User: The target is the allergen Bla g 4 from Blattella germanica.

Target sequence: NEDCFRHESLVPNLDYERFRGSWIIAAGTSEALTQYKCWIDRFSYDDALVSKYTDSQGKNRTTIRGRTKFEGNKFTIDYNDKGKAFSAPYSVLATDYENYAIVEGCPAAANGHVIYVQIRFSVRRFHPKLGDKEMIQHYTLDQVNQHKKAIEEDLKHFNLKYEDLHSTCH

Starting binder: MDRFEDYNEEEKAVFRELVRLMDIQLERVFEANEDDFDDDEMREVMDEIEELQDQIEALEAKLKRLRQ

Modelled complex:
Amino acid sequence: NEDCFRHESLVPNLDYERFRGSWIIAAGTSEALTQYKCWIDRFSYDDALVSKYTDSQGKNRTTIRGRTKFEGNKFTIDYNDKGKAFSAPYSVLATDYENYAIVEGCPAAANGHVIYVQIRFSVRRFHPKLGDKEMIQHYTLDQVNQHKKAIEEDLKHFNLKYEDLHSTCH
Amino acid sequence: MDRFEDYNEEEKAVFRELVRLMDIQLERVFEANEDDFDDDEMREVMDEIEELQDQIEALEAKLKRLRQ
Repeated sequence: NEDCFRHESLVPNLDYERFRGSWIIAAGTSEALTQYKCWIDRFSYDDALVSKYTDSQGKNRTTIRGRTKFEGNKFTIDYNDKGKAFSAPYSVLATDYENYAIVEGCPAAANGHVIYVQIRFSVRRFHPKLGDKEMIQHYTLDQVNQHKKAIEEDLKHFNLKYEDLHSTCH
Repeated sequence: MDRFEDYNEEEKAVFRELVRLMDIQLERVFEANEDDFDDDEMREVMDEIEELQDQIEALEAKLKRLRQ
């Protein structure tokens, strides 16, 4: 019984190959997302191992490895944490694939239901400046600002505004 | 539905190397964010990150061909 999904997706036939790669969680409806500096999810090809990265103060990271299964616009992340098996459900509500996505899910870290905005991390666009100690955060904010109009248009479909979300990795 | 358990040994080896390189690359990205690098050190770490990206893309293309 899955009571997690509350919204109909704007991308019911998600292109899994285009969705692959690294994504930075930028904001969401759950305050729990702010317990870490940055969250980076990485999706590998063909049910490959998917690691859920968190940045705790830039020196210590928790890496959780899992497997994903994609079906339609939905996916699960199956992982083990301290010997216990978990399966977290997700639904991609909107994405342009190249820049951002809006995802609904019930991950353990969000303490229940969440809708979040994620930003594609592309090393080709990552141009750090010497002395910048928040390079990933600045990258994320810059990408949010560049795509803000499209993000807000899609969030509007779900009765959300970006300014009302709890920001992370900014 | 493709699952890792259904990969042959060559596909599994490519997948394991892909994950390993992605982990290394992300670690370097975080190190660039946290360390006090000078200009030469920053250039070296960014060159490594870019080289890793080339390798990752090559492995992704290889895995796609193997899985067809």

Advisor: All structures and effects here come from comparing computed models of the complex, not from measurement.

User: What does Val29Asp/Asp36Trp do to the starting binder?

Advisor: It is predicted to be severely deleterious, so the start remains the baseline. Val29, in the binder's first helix, nestles against target Phe121, Phe126 and Ile136, while Asp36, in the connecting loop, pairs with target Lys133. The mutant cannot be placed reliably on the target. Burying a charge among hydrophobic residues is a plausible cause, but removing the salt bridge may also matter.

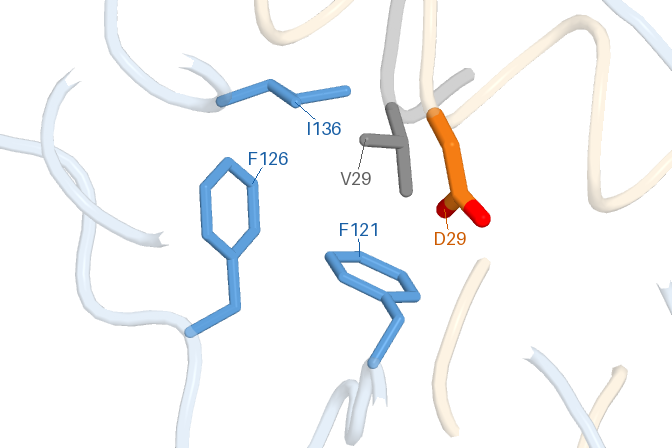
Val29Asp beside target Phe121, Phe126 and Ile136, with the old side chain gray, the new one orange and target residues blue. The close-ups each come from a single predicted structure, whose polar contacts are dashed; some don't hold up in repeat predictions, and the text doesn't count them.

User: What about Asp35Thr/Lys64Tyr/Arg67Lys?

Advisor: This mutant is predicted to be neutral and is not kept. Loop residue Asp35 only grazes target Lys133, and the two second-helix residues have no lasting partner. None of the replacements engages the target. The binder shifts, gaining contacts at its N-terminus but losing the salt bridge from its Glu27 to target Arg61.

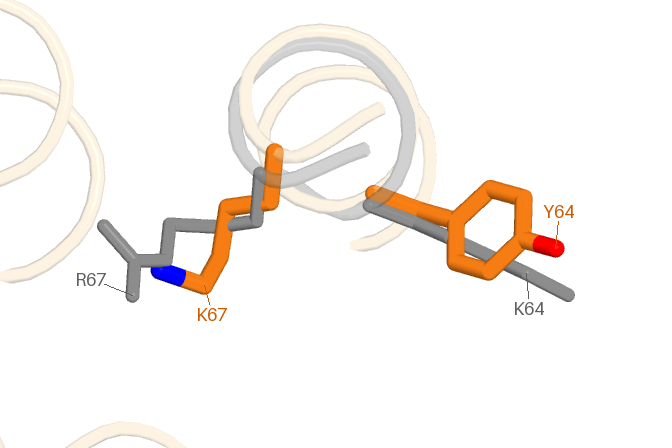
Lys64Tyr/Arg67Lys, with the old binder overlaid on the new pose and no target residue near enough to draw.

User: And Asp2Ile?

Advisor: The predicted effect is neutral, leaving the baseline unchanged. Near the binder's N-terminus, Asp2 brushes target Asp47, whereas isoleucine rests on target Tyr45. The pose shifts and the same Glu27 salt bridge disappears, so gains and losses may cancel.

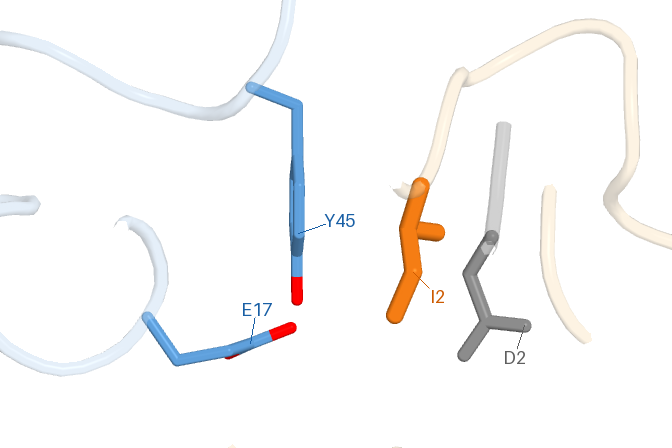
Asp2Ile near target Glu17 and Tyr45, with the old binder overlaid on the new pose.

User: How does Phe15Ile fare?

Advisor: It is predicted to be strongly beneficial and becomes the baseline. In the first helix, Phe15 lies against target Ser44, while isoleucine meets the adjoining target loop at Tyr45 and Asp46. Binder Leu18 also reaches Tyr45, and binder Phe4 and Met22 gain backbone hydrogen bonds with target Asp47 and Arg42, respectively. The smaller side chain probably lets this stretch settle more snugly.

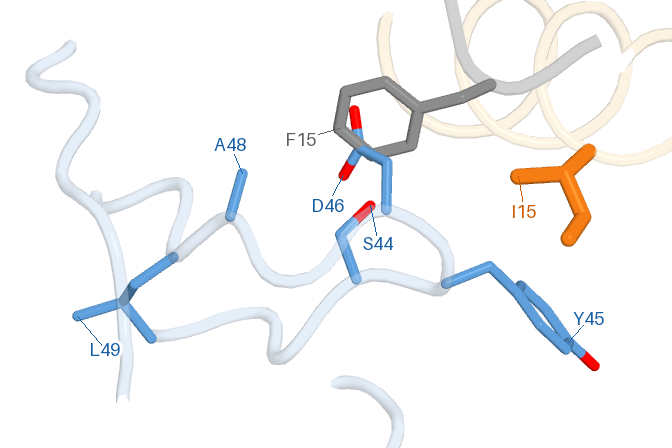
Phe15Ile among target Ser44, Tyr45, Asp46, Ala48 and Leu49.

User: What happens with Val19Gln/Phe30Asp?

Advisor: The pair is predicted to be harmful and is dropped. Both sit in the first helix. Val19 touches target Asp46, and glutamine hydrogen-bonds to it and to Ser44. Phe30 covers a broad target patch including Ile40, Lys52, Tyr53, Arg61 and Ile136. Aspartate forms salt bridges with the lysine and arginine but abandons the rest. Those charge pairs may not repay the lost packing, although either substitution could be responsible.

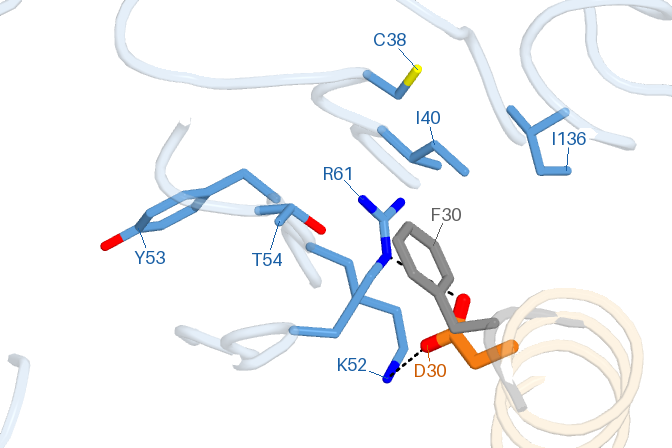
Phe30Asp facing target residues including Ile40, Lys52, Tyr53, Arg61 and Ile136.

User: What is the effect of Leu18Ile?

Advisor: It is predicted to be deleterious, so the baseline stands. Either side chain contacts target Tyr45 from the first helix, but in the mutant, binder Ile15 loses that tyrosine and the backbone hydrogen bonds to target Asp47 and Arg42 vanish. Branching closer to the backbone may disturb the fit with this particular set of neighbors.

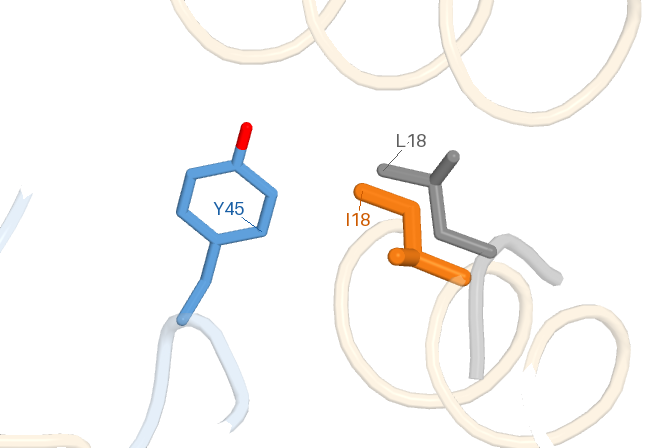
Leu18Ile next to target Tyr45.

User: How about Met22Arg/Glu34Met?

Advisor: These first-helix substitutions are predicted to be harmless, but bring no gain and are not retained. Arg22 preserves methionine's packing and backbone hydrogen bond with target Arg42, though not its contact with target Tyr45. Met34 trades a salt bridge to target Arg61 for wider packing that takes in target Lys59 and Asn60, perhaps an even exchange.

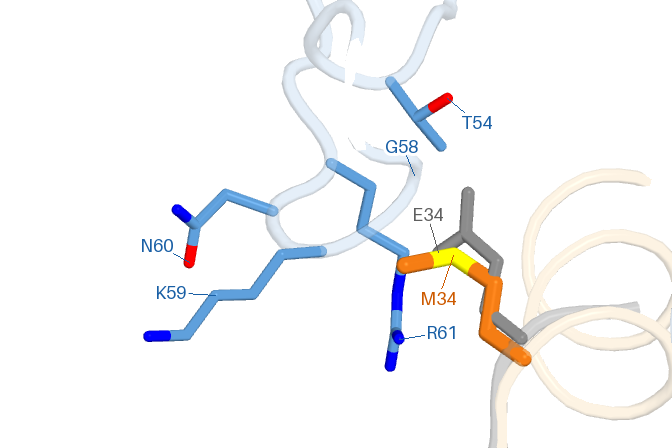
Glu34Met alongside target Thr54, Gly58, Lys59, Asn60 and Arg61.

User: And Val29Ile?

Advisor: This one is predicted to be neutral, and valine stays. Isoleucine meets the same target trio of Phe121, Phe126 and Ile136, suggesting that this hydrophobic patch has room for another methyl group without rewarding it.

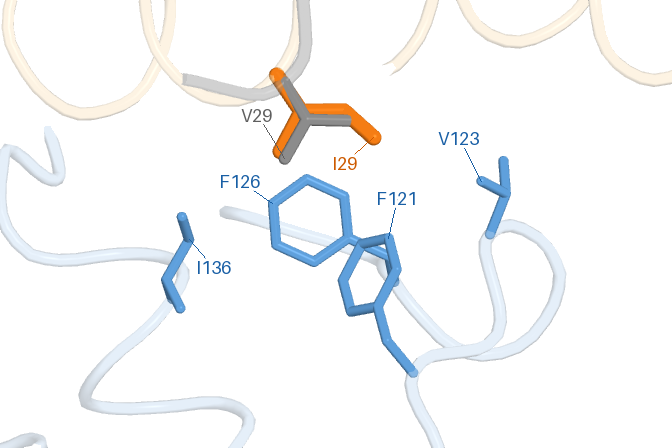
Val29Ile with target Phe121, Val123, Phe126 and Ile136.

User: What does Leu18Ile/Asp54Trp do?

Advisor: Together they are predicted to be neutral, and neither is adopted. Ile18 still touches target Tyr45, and the two backbone hydrogen bonds are again lost. In the second helix, Asp54's salt bridge with target Arg124 gives way to tryptophan packing against that arginine. Since Leu18Ile alone is unfavorable, the tryptophan seems to compensate.

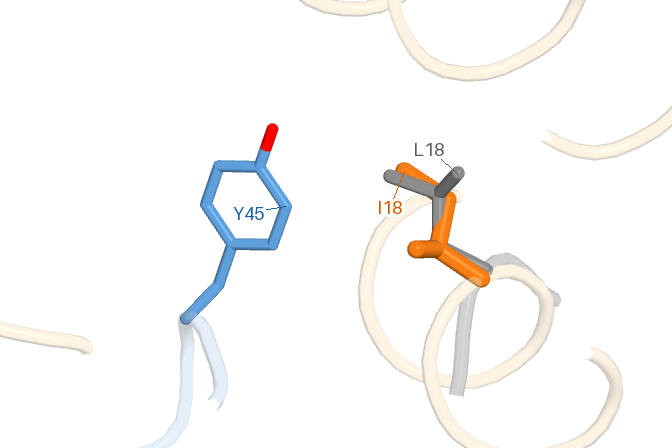
Leu18Ile in the double mutant, beside target Tyr45.

User: What about Glu31Gln?

Advisor: It is predicted to be harmless, with no advantage over the baseline, which stays. This first-helix position only skims target Arg61, whether charged or not. Elsewhere, binder Arg3 gains a salt bridge to target Asp47 as binder Glu27 loses its bridge to Arg61.

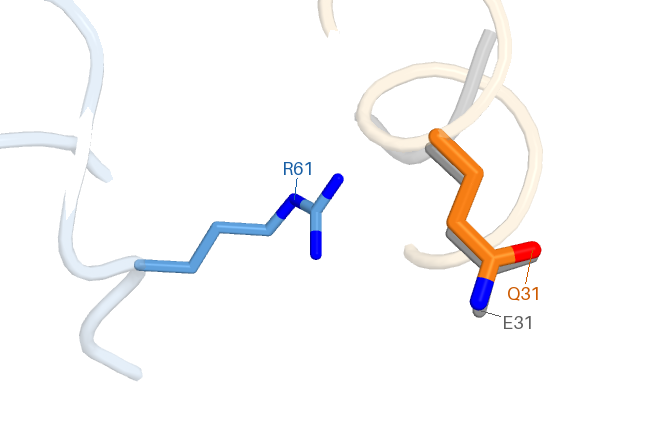
Glu31Gln near target Arg61.

User: How does Leu18Ile/Met22Tyr compare?

Advisor: The mutant is predicted to be slightly helpful, and both substitutions enter the baseline. Ile18 stays on target Tyr45. Tyr22 gives up methionine's contact there but keeps the packing and backbone hydrogen bond with target Arg42. That bond is lost with Leu18Ile alone, so tyrosine may help the helix accommodate isoleucine one turn away. Binder Glu34 also gains a hydrogen bond to target Thr54.

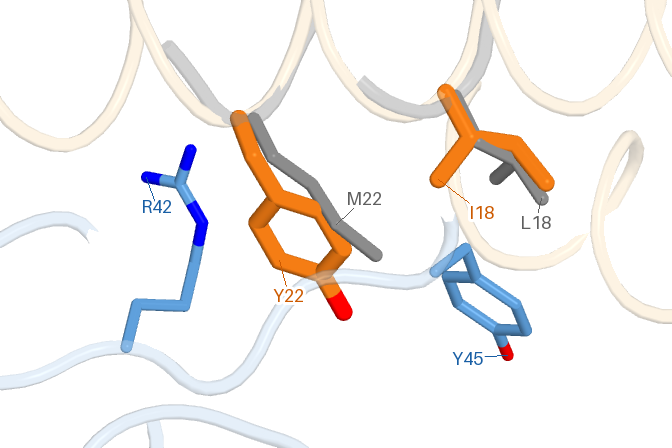
Leu18Ile/Met22Tyr opposite target Arg42 and Tyr45.

User: And Phe30Trp/Glu60Lys?

Advisor: This combination is predicted to be highly harmful and is discarded. Trp30 reaches target Ile136 but loses target Tyr53, while binder Leu26 and Val29 come away from target Ile40 and Ile136, respectively. In the second helix, Lys60 still touches target Tyr45 but lacks glutamate's hydrogen bond to it. Crowding by the larger ring, the charge reversal, or both could be to blame.

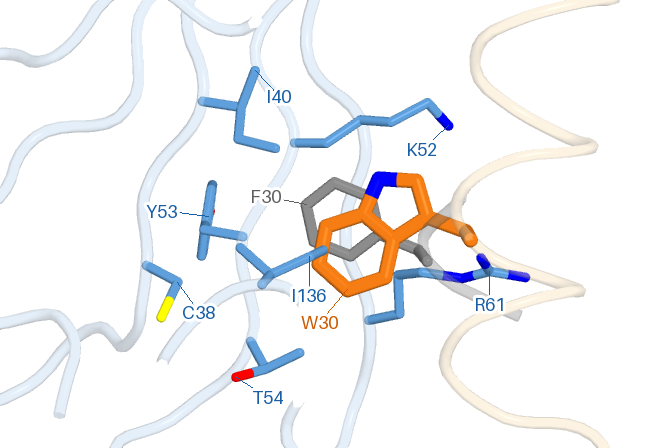
Phe30Trp amid target residues including Ile40, Lys52, Tyr53, Arg61 and Ile136.

User: What happens with Val19Ser/Tyr22Glu/Glu50Phe?

Advisor: The trio is predicted to be mildly beneficial and is carried forward. Ser19 hydrogen-bonds to target Asp46, which valine merely touches. Glu22 retains tyrosine's contacts and adds salt bridges to target Arg20 and Arg42, complementing their positive charge. In the second helix, position 50 exchanges a salt bridge with target Arg124 for hydrophobic contact with target Val123. The small gain cannot be assigned to any one substitution.

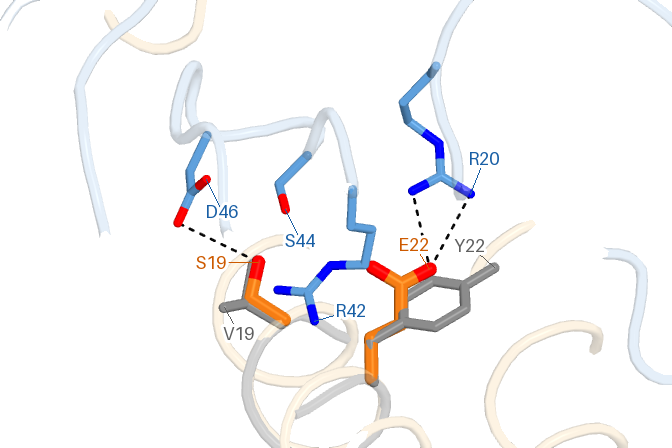
Val19Ser/Tyr22Glu with target Arg20, Arg42, Ser44 and Asp46.

User: What is the effect of Phe30Gln/Arg67Asn?

Advisor: It is predicted to be deleterious, so the baseline holds. Gln30 still lies against target Lys52 and Arg61 but loses the ring's contacts with target Cys38, Ile40 and Tyr53. Near the binder's C-terminus, Arg67 pairs with target Glu17 in this baseline, whereas asparagine finds no stable partner. Both losses may contribute.

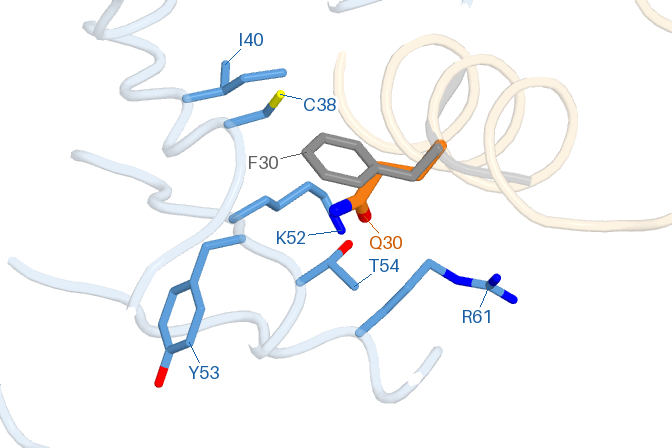
Phe30Gln facing target Cys38, Ile40, Lys52, Tyr53, Thr54 and Arg61.

User: Which design ranks highest overall?

Advisor: The one carrying Phe15Ile/Leu18Ile/Val19Ser/Met22Glu/Glu50Phe relative to the start. It is predicted to be far better than the starting binder, with a confidently modelled interface, and Phe15Ile supplies the largest step.

Final binder: MDRFEDYNEEEKAVIREISRLEDIQLERVFEANEDDFDDDEMREVMDEIFELQDQIEALEAKLKRLRQ

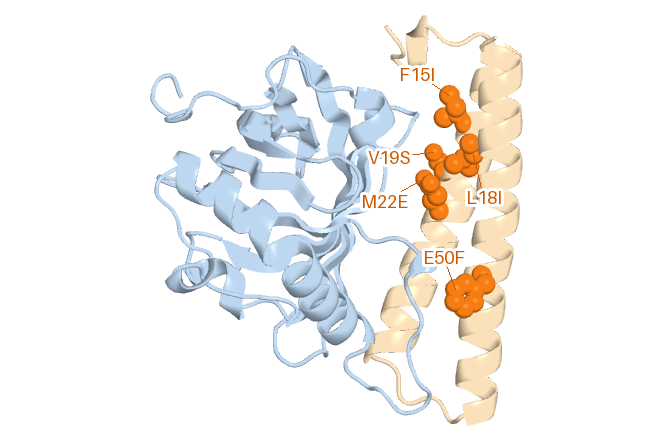
The whole final complex, with the target pale blue, the binder pale orange and side chains that differ from the start as orange spheres.

User: What does this target want from a binder?

Advisor: The predictions favor a first helix with closely fitted hydrophobic side chains: isoleucine over phenylalanine at 15, by target Tyr45 and Asp46; valine or isoleucine at 29, by target Phe121 and Ile136; and phenylalanine at 30, on the target strands around Ile40 and Lys52. Isoleucine at 18 is acceptable only in certain combinations.

Around these, the best model uses complementary polar groups. Binder Ser19 bonds to target Asp46, and acidic residues at 22, 23, 27 and 34 face the target's Arg20, Arg42, Lys52, Arg61 and Arg65, although 22 and 34 tolerate other chemistry. The second helix lays Met42, Met46, Ile49 and Phe50 along the target's Leu130, Phe126 and Val123, and its Glu60 hydrogen-bonds to target Tyr45.

The predictions disfavor Leu18Ile by itself, along with mutants carrying aspartate at 29, tryptophan at 36, lysine at 60, or aspartate, glutamine or tryptophan at 30. Apart from Leu18Ile, these warnings rest on paired substitutions, and the most consistent pattern favors keeping Phe30.